A tyrosine on one strand of the target stood out at this site, ringed by a leucine, an asparagine, an aspartate and a lysine of the starting binder. The target was an H-type lectin domain-containing protein from Corallococcus, and the binder was a 76-residue minibinder. All structures and binding outcomes described here came from computational prediction, not from measurement.

Target sequence: MADVNPNEIRSSKDVPNIPVGESNRIVEAGGLTIRMGTIYAGGVTAANSPRVIPVRFGKRFASPPAVHLAVVSFDISGSSHRLGMSVMEVYDDSCVIHVSTWADTVIHGVWANWMAIGG

Starting binder: MRRRDGRLVEMEEIEGSPEALIAKAIDIIKKEGYKNAEYYEGDNLIDFFADKDDDSFLQIVVDKKKGKLYKQPYEN

Co-folded model of the target and the binder:
């Protein structure tokens, strides 16, 4: 622990967790706000599951929003297509998503949309 | 910063206070020879990205509320 200085690591305040597409949209109706974006995960196997993905909504909701995931595309091999995707922790500004598989399956890549709905 | 597309090599979880976990993340990055480190911090989550060489990089996710650190090394 000695000699570690947190200021030696560069802060990146403008980095979104959205690598591709135009899925970042804001919709407001009846006191609700919808935020949307994408995630990607690759190289997931049973031995290294789950891959943990942080998502930042880009706003602070009054309380943790509802979060929905929708798979866009995937590249999966093995005897079966075994894909686990779960929203694990939901906070007022962010959530944690798990991507997992089991048995002989390899997730070479999965792309998914997230949507956060709240006030 | 850009998202890393590499292959996840292993997963490690560590429990602790947010301050201890942030210090641990920085310690891991420095002691294991990672460079060009960046972090993205919010009220509840902080995540780190760092490179080691042309073939490998590290993501560390700290969930401040849950008190967990996820160490996720990748290879291209």
């Amino acid at each position: 622990m000695a000699d570690v200085n947190p200021n030696e690591i560069r802060s990146s305040k403008d980095v979104p967790n959205i690598p591709v597409g135009e899925s970042n949209r804001i919709v407001e109706a009846g006191g609700l706000t919808i935020r949307m974006g994408t995630i990607y995960a690759g190289g997931v196997t049973a031995a290294n599951s789950p891959r943990v993905i942080p998502v930042r909504f880009g706003k602070r909701f009054a309380s943790p929003p509802a979060v929905h995931l929708a798979v866009v595309s995937f590249d999966i091999s093995g005897s079966s297509h075994r894909l686990g995707m779960s929203v694990m922790e939901v906070y007022d500004d962010s959530c944690v998503i798990h991507v997992s598989t089991w048995a002989d399956t390899v997730i070479h890549g999965v792309w998914a949309n997230w949507m956060a709905i709240g006030g | 910063m850009r998202r890393r597309d590499g292959r996840l090599v292993e997963m490690e979880e560590i429990e602790g206070s947010p301050e201890a976990l942030i210090a641990k993340a920085i310690d891991i990055i420095k002691k294991e020879g990672y460079k060009n480190a960046e972090y993205y911090e919010g009220d509840n989550l902080i995540d780190f990205f760092a490179d080691k060489d042309d073939d490998s990089f590290l993501q560390i996710v700290v969930d401040k509320k849950k008190g967990k650190l996820y160490k996720q090394p990748y290879e291209n």

That tyrosine was the target's Tyr91. The binder also lay across the target's Arg51, Val52, Pro54 and Arg56, and met a loop around its Ile9. Each design added a pair of mutations to the best design so far and was compared with it.

## Design 1: positions 10 and 39

Binder glutamate 10 was changed to arginine, and tyrosine 39 to arginine. Glu10 had no lasting target contact, while Tyr39 lay against the target's Ile9, Arg10 and Ser11 and paired backbones with its Arg10 and Ser12.

The calculation showed no real preference, so the starting binder stayed. The new arginine at 10 grazed target Asn48. Arg39 kept the backbone pairing and most of the packing, suggesting that the main chain mattered more here than the ring.

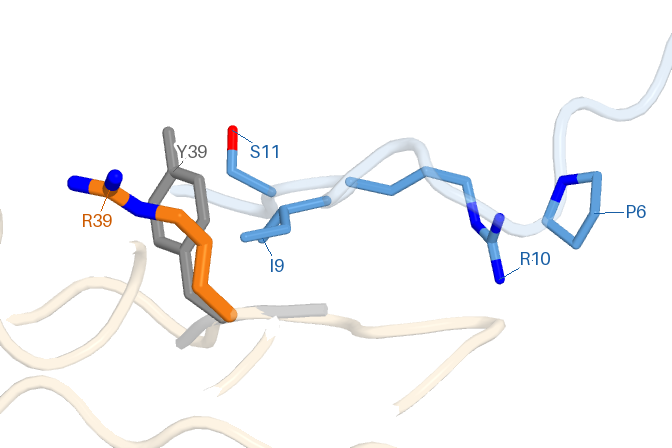
Tyrosine 39 to arginine beside target Ile9, Arg10 and Ser11, with the old side chain gray, the new one orange and target residues blue. These views use one predicted model apiece and draw its polar contacts as dashes; the text goes by what most predictions agree on, which may be fewer bonds.

## Design 2: positions 8 and 63

The mutations were leucine 8 to isoleucine and aspartate 63 to threonine. Leu8, in a loop, rested on target Asn48 and Arg51, its backbone hydrogen-bonded to Asn48. Asp63 hydrogen-bonded to target Tyr91, close to the like-charged Glu89.

The calculation disfavored the pair, which was dropped. The binder shifted, Ile8 lost steady contact, and Thr63 bonded to Glu89 instead of Tyr91. Relieving the charge repulsion apparently did not make up for the lost contacts.

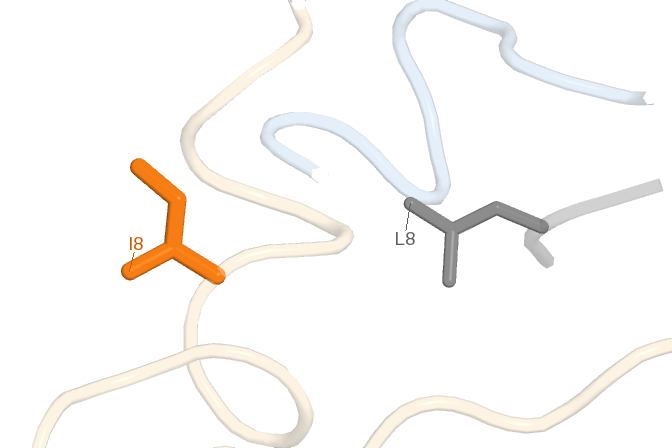
Leucine 8 to isoleucine, with the old binder overlaid on the new pose and no target residue near enough to draw.

## Design 3: positions 45 and 47

On one binder strand, leucine 45 went to lysine and aspartate 47 to proline. Leu45 nestled among target Pro54, Tyr91, Ser94 and Val96. Asp47 touched Pro54 and formed a salt bridge with target Arg56.

This design was strongly disfavored and discarded. The prediction could not place it reliably. Lysine probably put a charge in a largely nonpolar patch, while proline gave up the salt bridge and may have distorted the strand.

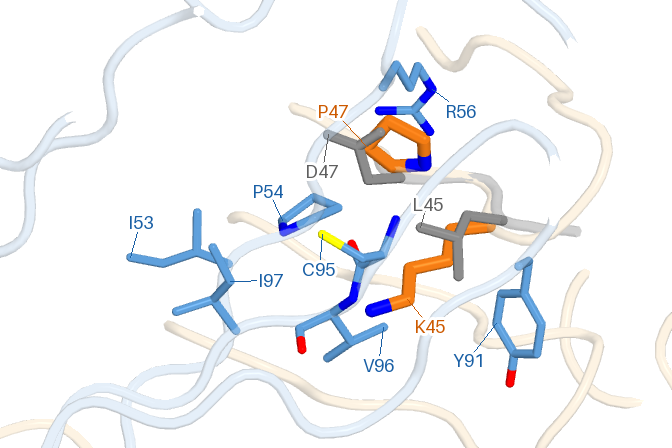
Leucine 45 to lysine and aspartate 47 to proline, overlaid on the earlier pose near target Pro54, Arg56, Tyr91 and Val96.

## Design 4: positions 8 and 63

Leucine 8 to phenylalanine was combined with aspartate 63 to tyrosine. The old residues touched target Asn48 and Arg51, and target Tyr91, respectively.

The calculation heavily disfavored the result, and the starting binder remained. No trustworthy binding arrangement emerged, perhaps because one or both rings were too bulky.

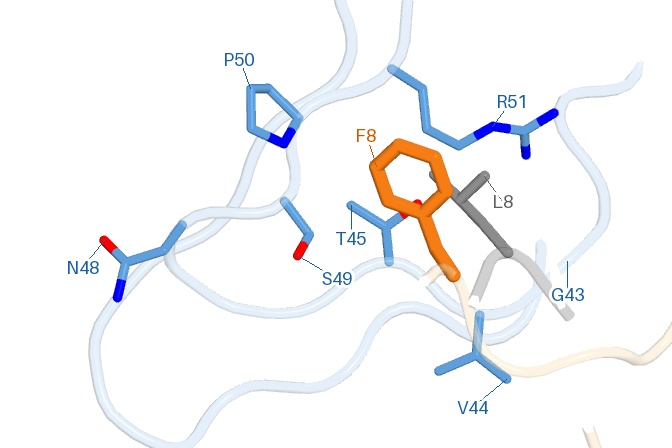
Leucine 8 to phenylalanine near target Gly43, Asn48 and Arg51.

## Design 5: positions 40 and 74

Binder tyrosine 40 became glutamate, and tyrosine 74 became leucine. The first lay against target Ser12 and Arg56, with a backbone hydrogen bond to Arg56. The second packed against and hydrogen-bonded to target Arg51.

Strongly favored by the calculation, this became the best design so far. Glu40 kept the backbone bond and added a salt bridge to Arg56, a plausible source of the gain. Leu74 only brushed Arg51, but binder Gln59 now bonded to that arginine, and Leu8 paired backbones with target Gly42. Either mutation could have contributed.

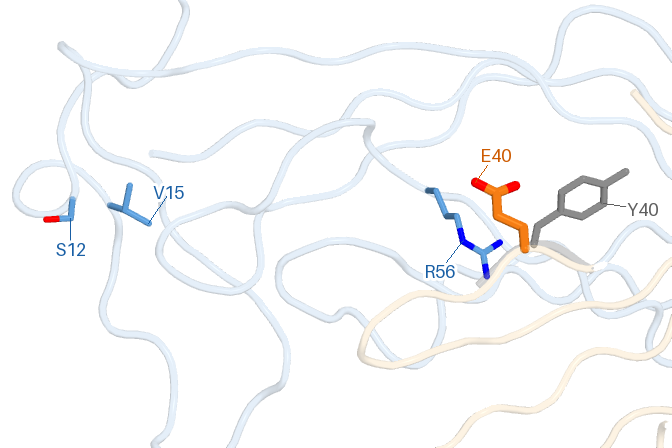
Tyrosine 40 to glutamate beside target Ser12, Val15 and Arg56.

## Design 6: positions 47 and 63

This design changed aspartate 47 to tyrosine and aspartate 63 to tryptophan. Asp47 was salt-bridged to target Arg56, and Asp63 hydrogen-bonded to target Tyr91.

It was disfavored relative to design 5 and set aside. Tyr47 reached target Ile18 and hydrogen-bonded to Arg56, while Trp63 covered target Met88, Glu89 and Val96 and still bonded to Tyr91. However, the binder moved, and Glu40 and Leu45 lost their backbone bonds to Arg56. These losses and the missing salt bridge likely outweighed the added packing.

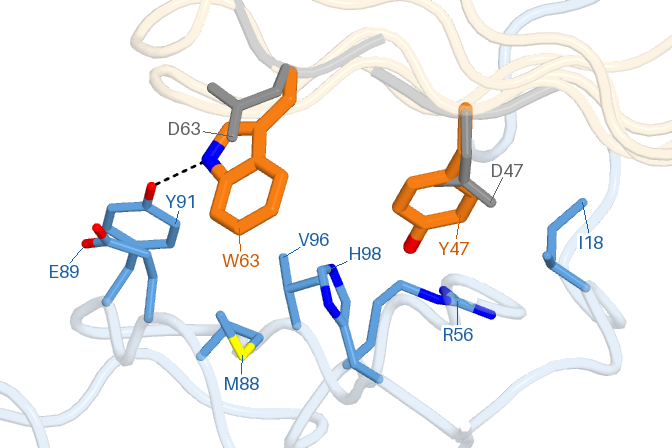
Aspartate 47 to tyrosine and aspartate 63 to tryptophan near target Arg56, Glu89 and Tyr91, with the old binder overlaid on the new pose.

## Design 7: positions 4 and 72

Arginine 4 was changed to histidine, and glutamine 72 to asparagine. Arg4 skimmed the target's Tyr40, while Gln72 rested on target Val52 and hydrogen-bonded to its backbone.

The calculation disfavored this by a wide margin, and it was not kept. His4 made no stable contact. Asn72 still bonded to Val52, but the binder shifted and Leu8 came away from target Gly42, Asn48 and Arg51. The shorter amide may have pulled the binder out of position.

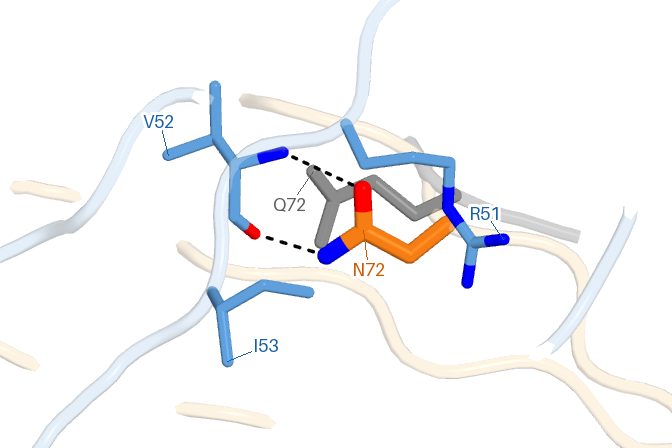
Glutamine 72 to asparagine near target Arg51 and Val52, with the old binder overlaid on the new pose.

## Design 8: positions 45 and 72

Leucine 45 to isoleucine came with glutamine 72 to phenylalanine. Leu45 sat between target Pro54, Tyr91 and Val96, and Gln72 bonded to the backbone of target Val52.

Sharply disfavored, this pair was also dropped. The binder's placement was uncertain. Phenylalanine could not supply the side-chain hydrogen bond, and isoleucine, which branches nearer the backbone, may have fitted poorly.

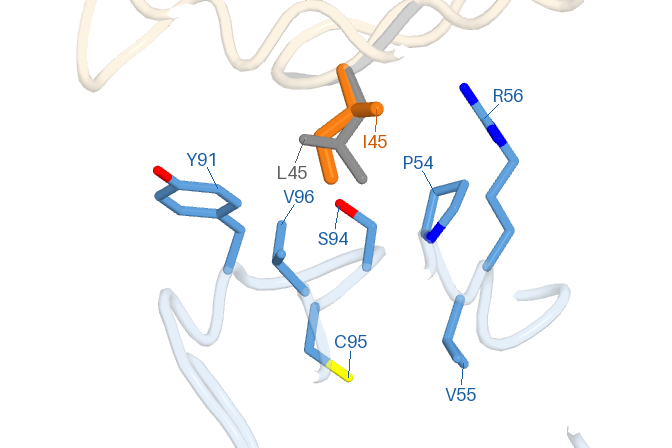
Leucine 45 to isoleucine, overlaid on the earlier pose among target Pro54, Tyr91 and Val96.

## Design 9: positions 5 and 8

Aspartate 5 went to arginine and leucine 8 to valine. Asp5 lay against the target's Tyr40, and Leu8 contacted target Gly42, Asn48 and Arg51.

The calculation strongly disfavored them, leaving design 5 in place. Neither new residue held onto the target, the binder moved, and its Gln59 lost the bond to Arg51. Valine, like isoleucine earlier, may have had the wrong shape to anchor this loop.

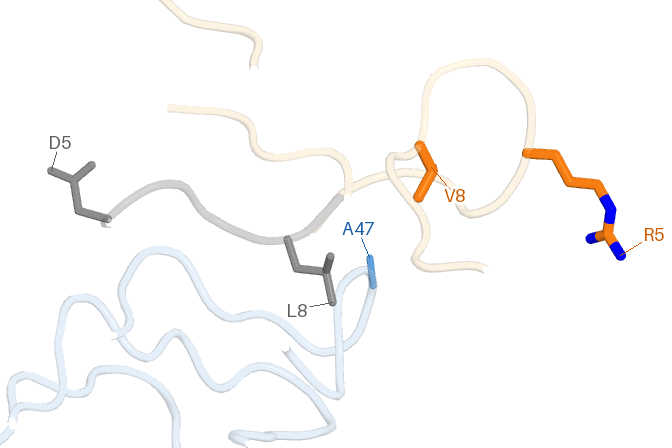
Aspartate 5 to arginine and leucine 8 to valine near target Ala47, with the old binder overlaid on the new pose.

## Design 10: positions 44 and 45

The mutations were asparagine 44 to valine and leucine 45 to tyrosine. Both old residues touched target Tyr91, and Asn44 also hydrogen-bonded to target Asp92 and Asp93.

This design was heavily disfavored and abandoned. The prediction settled on no reliable complex. Valine lacked the amide for those bonds, and tyrosine may have overfilled the leucine's space.

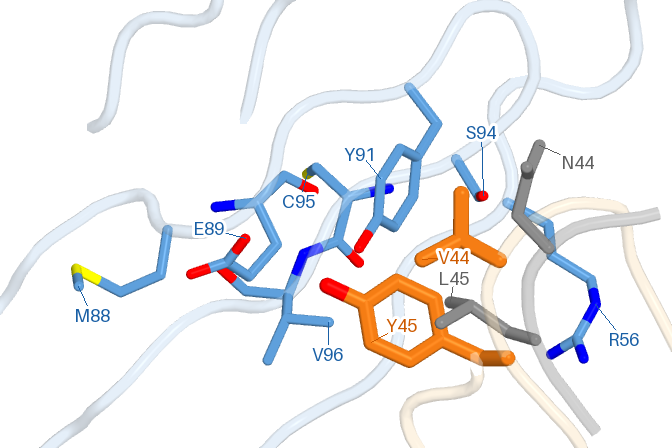
Asparagine 44 to valine and leucine 45 to tyrosine, overlaid on the earlier pose near target Arg56, Tyr91 and Val96.

## Design 11: positions 10 and 72

Glutamate 10 to lysine accompanied glutamine 72 to asparagine. Glu10 now grazed target Asn48, and Gln72 bonded to target Val52.

The calculation again strongly disfavored the change, and design 5 stayed. Lys10 also only grazed Asn48. Asn72 lost the Val52 bond, the binder shifted, and the links from Leu8 to target Gly42 and Gln59 to target Arg51 disappeared. Together with design 7, this suggested that asparagine was too short.

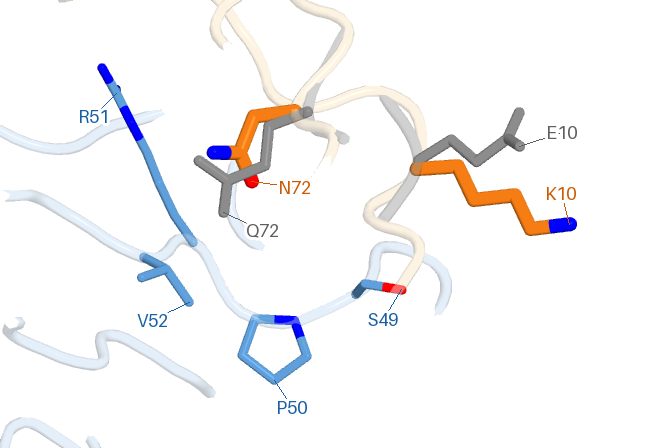
Glutamate 10 to lysine and glutamine 72 to asparagine near target Pro50, Arg51 and Val52, with the old binder overlaid on the new pose.

## Design 12: positions 8 and 72

Leucine 8, which lay on target Asn48 and Arg51, became isoleucine. Glutamine 72, bonded to the backbone of target Val52, became glutamate.

The pair was greatly disfavored and not retained. No dependable pose was found. Glutamate matched glutamine's length but could not ordinarily donate a hydrogen bond, which may have compounded a poor fit at position 8.

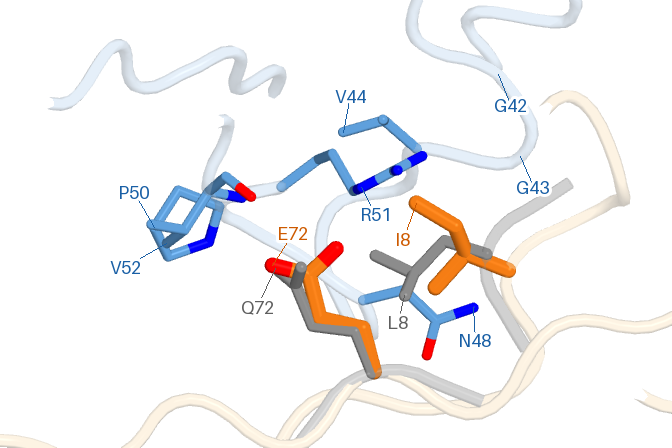
Leucine 8 to isoleucine and glutamine 72 to glutamate, overlaid on the earlier pose near target Gly42, Asn48, Arg51 and Val52.

## Design 13: positions 11 and 65

Methionine 11 was changed to tryptophan, and lysine 65 to glutamate. Met11 brushed target Ser49 and Pro50, and Lys65 leaned on target Tyr91.

The calculation strongly disfavored this design, so it was discarded. Trp11 packed against Pro50 and bonded to its backbone, and Glu65 stayed on Tyr91. Binder Leu8, however, lost target Gly42 and Asn48, possibly displaced by the large ring.

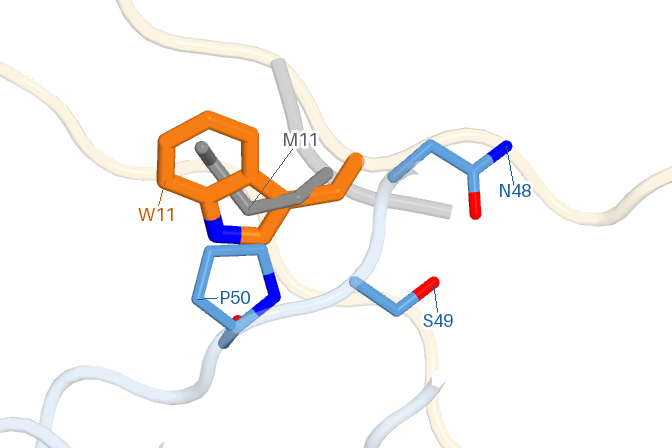
Methionine 11 to tryptophan near target Asn48, Ser49 and Pro50, with the old binder overlaid on the new pose.

## Design 14: positions 10 and 72

Glutamate 10 went to histidine and glutamine 72 to aspartate. The former lightly touched target Asn48, and the latter bonded to target Val52.

Design 5 was favored over this one by a large margin and remained. The variant could not be positioned with confidence. Aspartate, both shorter than glutamine and lacking its donor group, was the likelier cause.

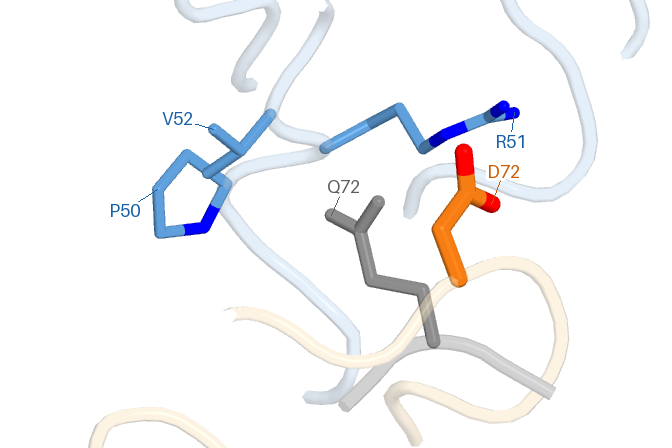
Glutamine 72 to aspartate, overlaid on the earlier pose near target Pro50, Arg51 and Val52.

## Design 15: positions 5 and 26

Aspartate 5 became serine, and isoleucine 26 became lysine. Asp5 rested on the target's Tyr40. Ile26, in a helix, had touched target Ile9 at the start but had no steady contact in design 5.

The calculation favored this pair, making it the best design so far. Ser5 barely met Tyr40, while Lys26 and binder Lys30 packed against Ile9. Binder Lys35 bonded to target Asn7, and Asn36 paired backbones with target Pro6. A broader hold on this target loop probably helped, though neither mutation was tried alone.

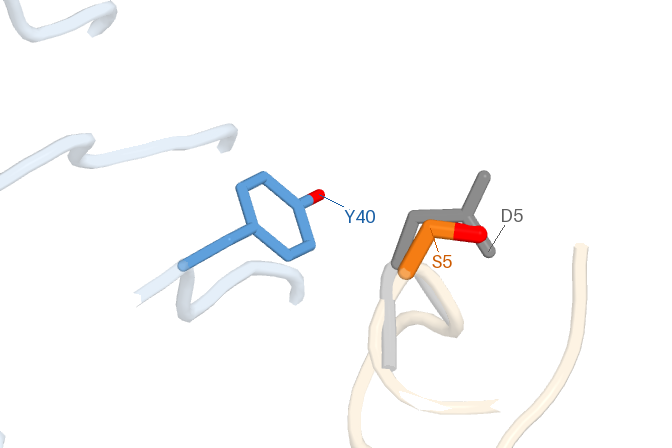
Aspartate 5 to serine beside target Tyr40, with the old binder overlaid on the new pose.

## Design 16: positions 36 and 40

Asparagine 36 to alanine was paired with glutamate 40 to aspartate. Asn36 packed and paired backbones with target Pro6, and Glu40 was salt-bridged to target Arg56.

Strongly disfavored against design 15, both mutations were dropped. The binder shifted, Ala36 lost steady contact, and Lys35 lost its bond to target Asn7. Asp40 kept the backbone bond to Arg56 but not the salt bridge, presumably for lack of reach.

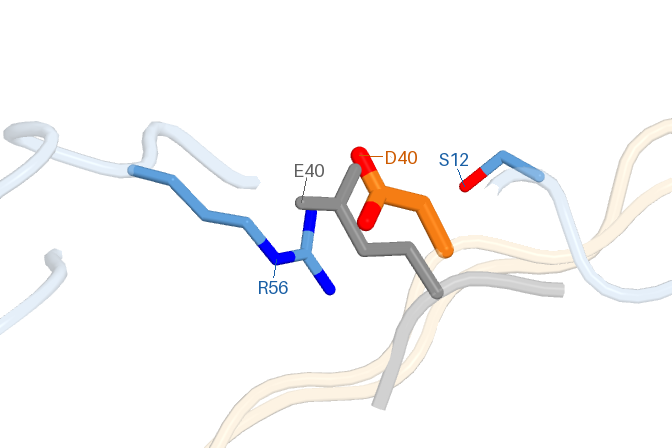
Glutamate 40 to aspartate beside target Ser12 and Arg56.

## The resulting binder

Design 15 was the best overall, with a confidently predicted interface, and the calculation strongly favored it over the start. It carried aspartate 5 to serine, isoleucine 26 to lysine, tyrosine 40 to glutamate and tyrosine 74 to leucine.

Final binder: MRRRSGRLVEMEEIEGSPEALIAKAKDIIKKEGYKNAEYEEGDNLIDFFADKDDDSFLQIVVDKKKGKLYKQPLEN

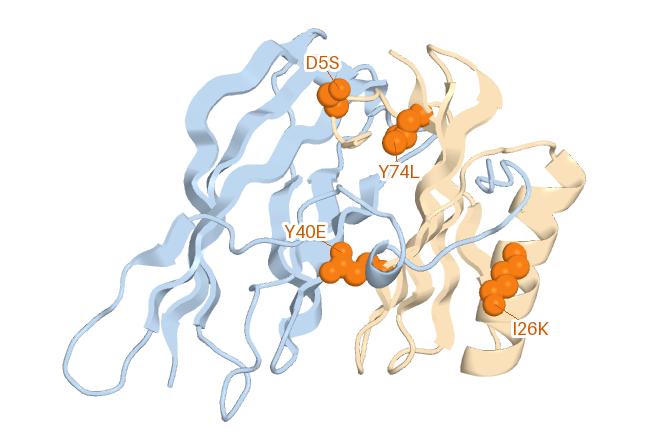
The whole final complex, with the target pale blue, the binder pale orange and side chains that differ from the start as orange spheres.

Because mutations came in pairs, preferences at single positions remained inferences. The predictions favored acidic side chains facing target Arg56, with glutamate at binder position 40 and aspartate at 47. They favored leucine at 45 against target Pro54, Tyr91 and Val96, with Asn44 and Asp63 making polar contacts around Tyr91. Near target Arg51 and Val52, they favored leucine at 8 and glutamine's long, neutral amide at 72. Along the target loop from Pro6 to Ser12, they favored backbone pairing through positions 36, 37 and 39, with the long side chains of Lys26 and Lys30 against Ile9.

The changes to avoid, by these predictions, were other shapes or sizes at 8 and 45, shorter side chains at 40 and 72, acids or a ring at 72, and added bulk that gained local packing at the expense of existing backbone hydrogen bonds.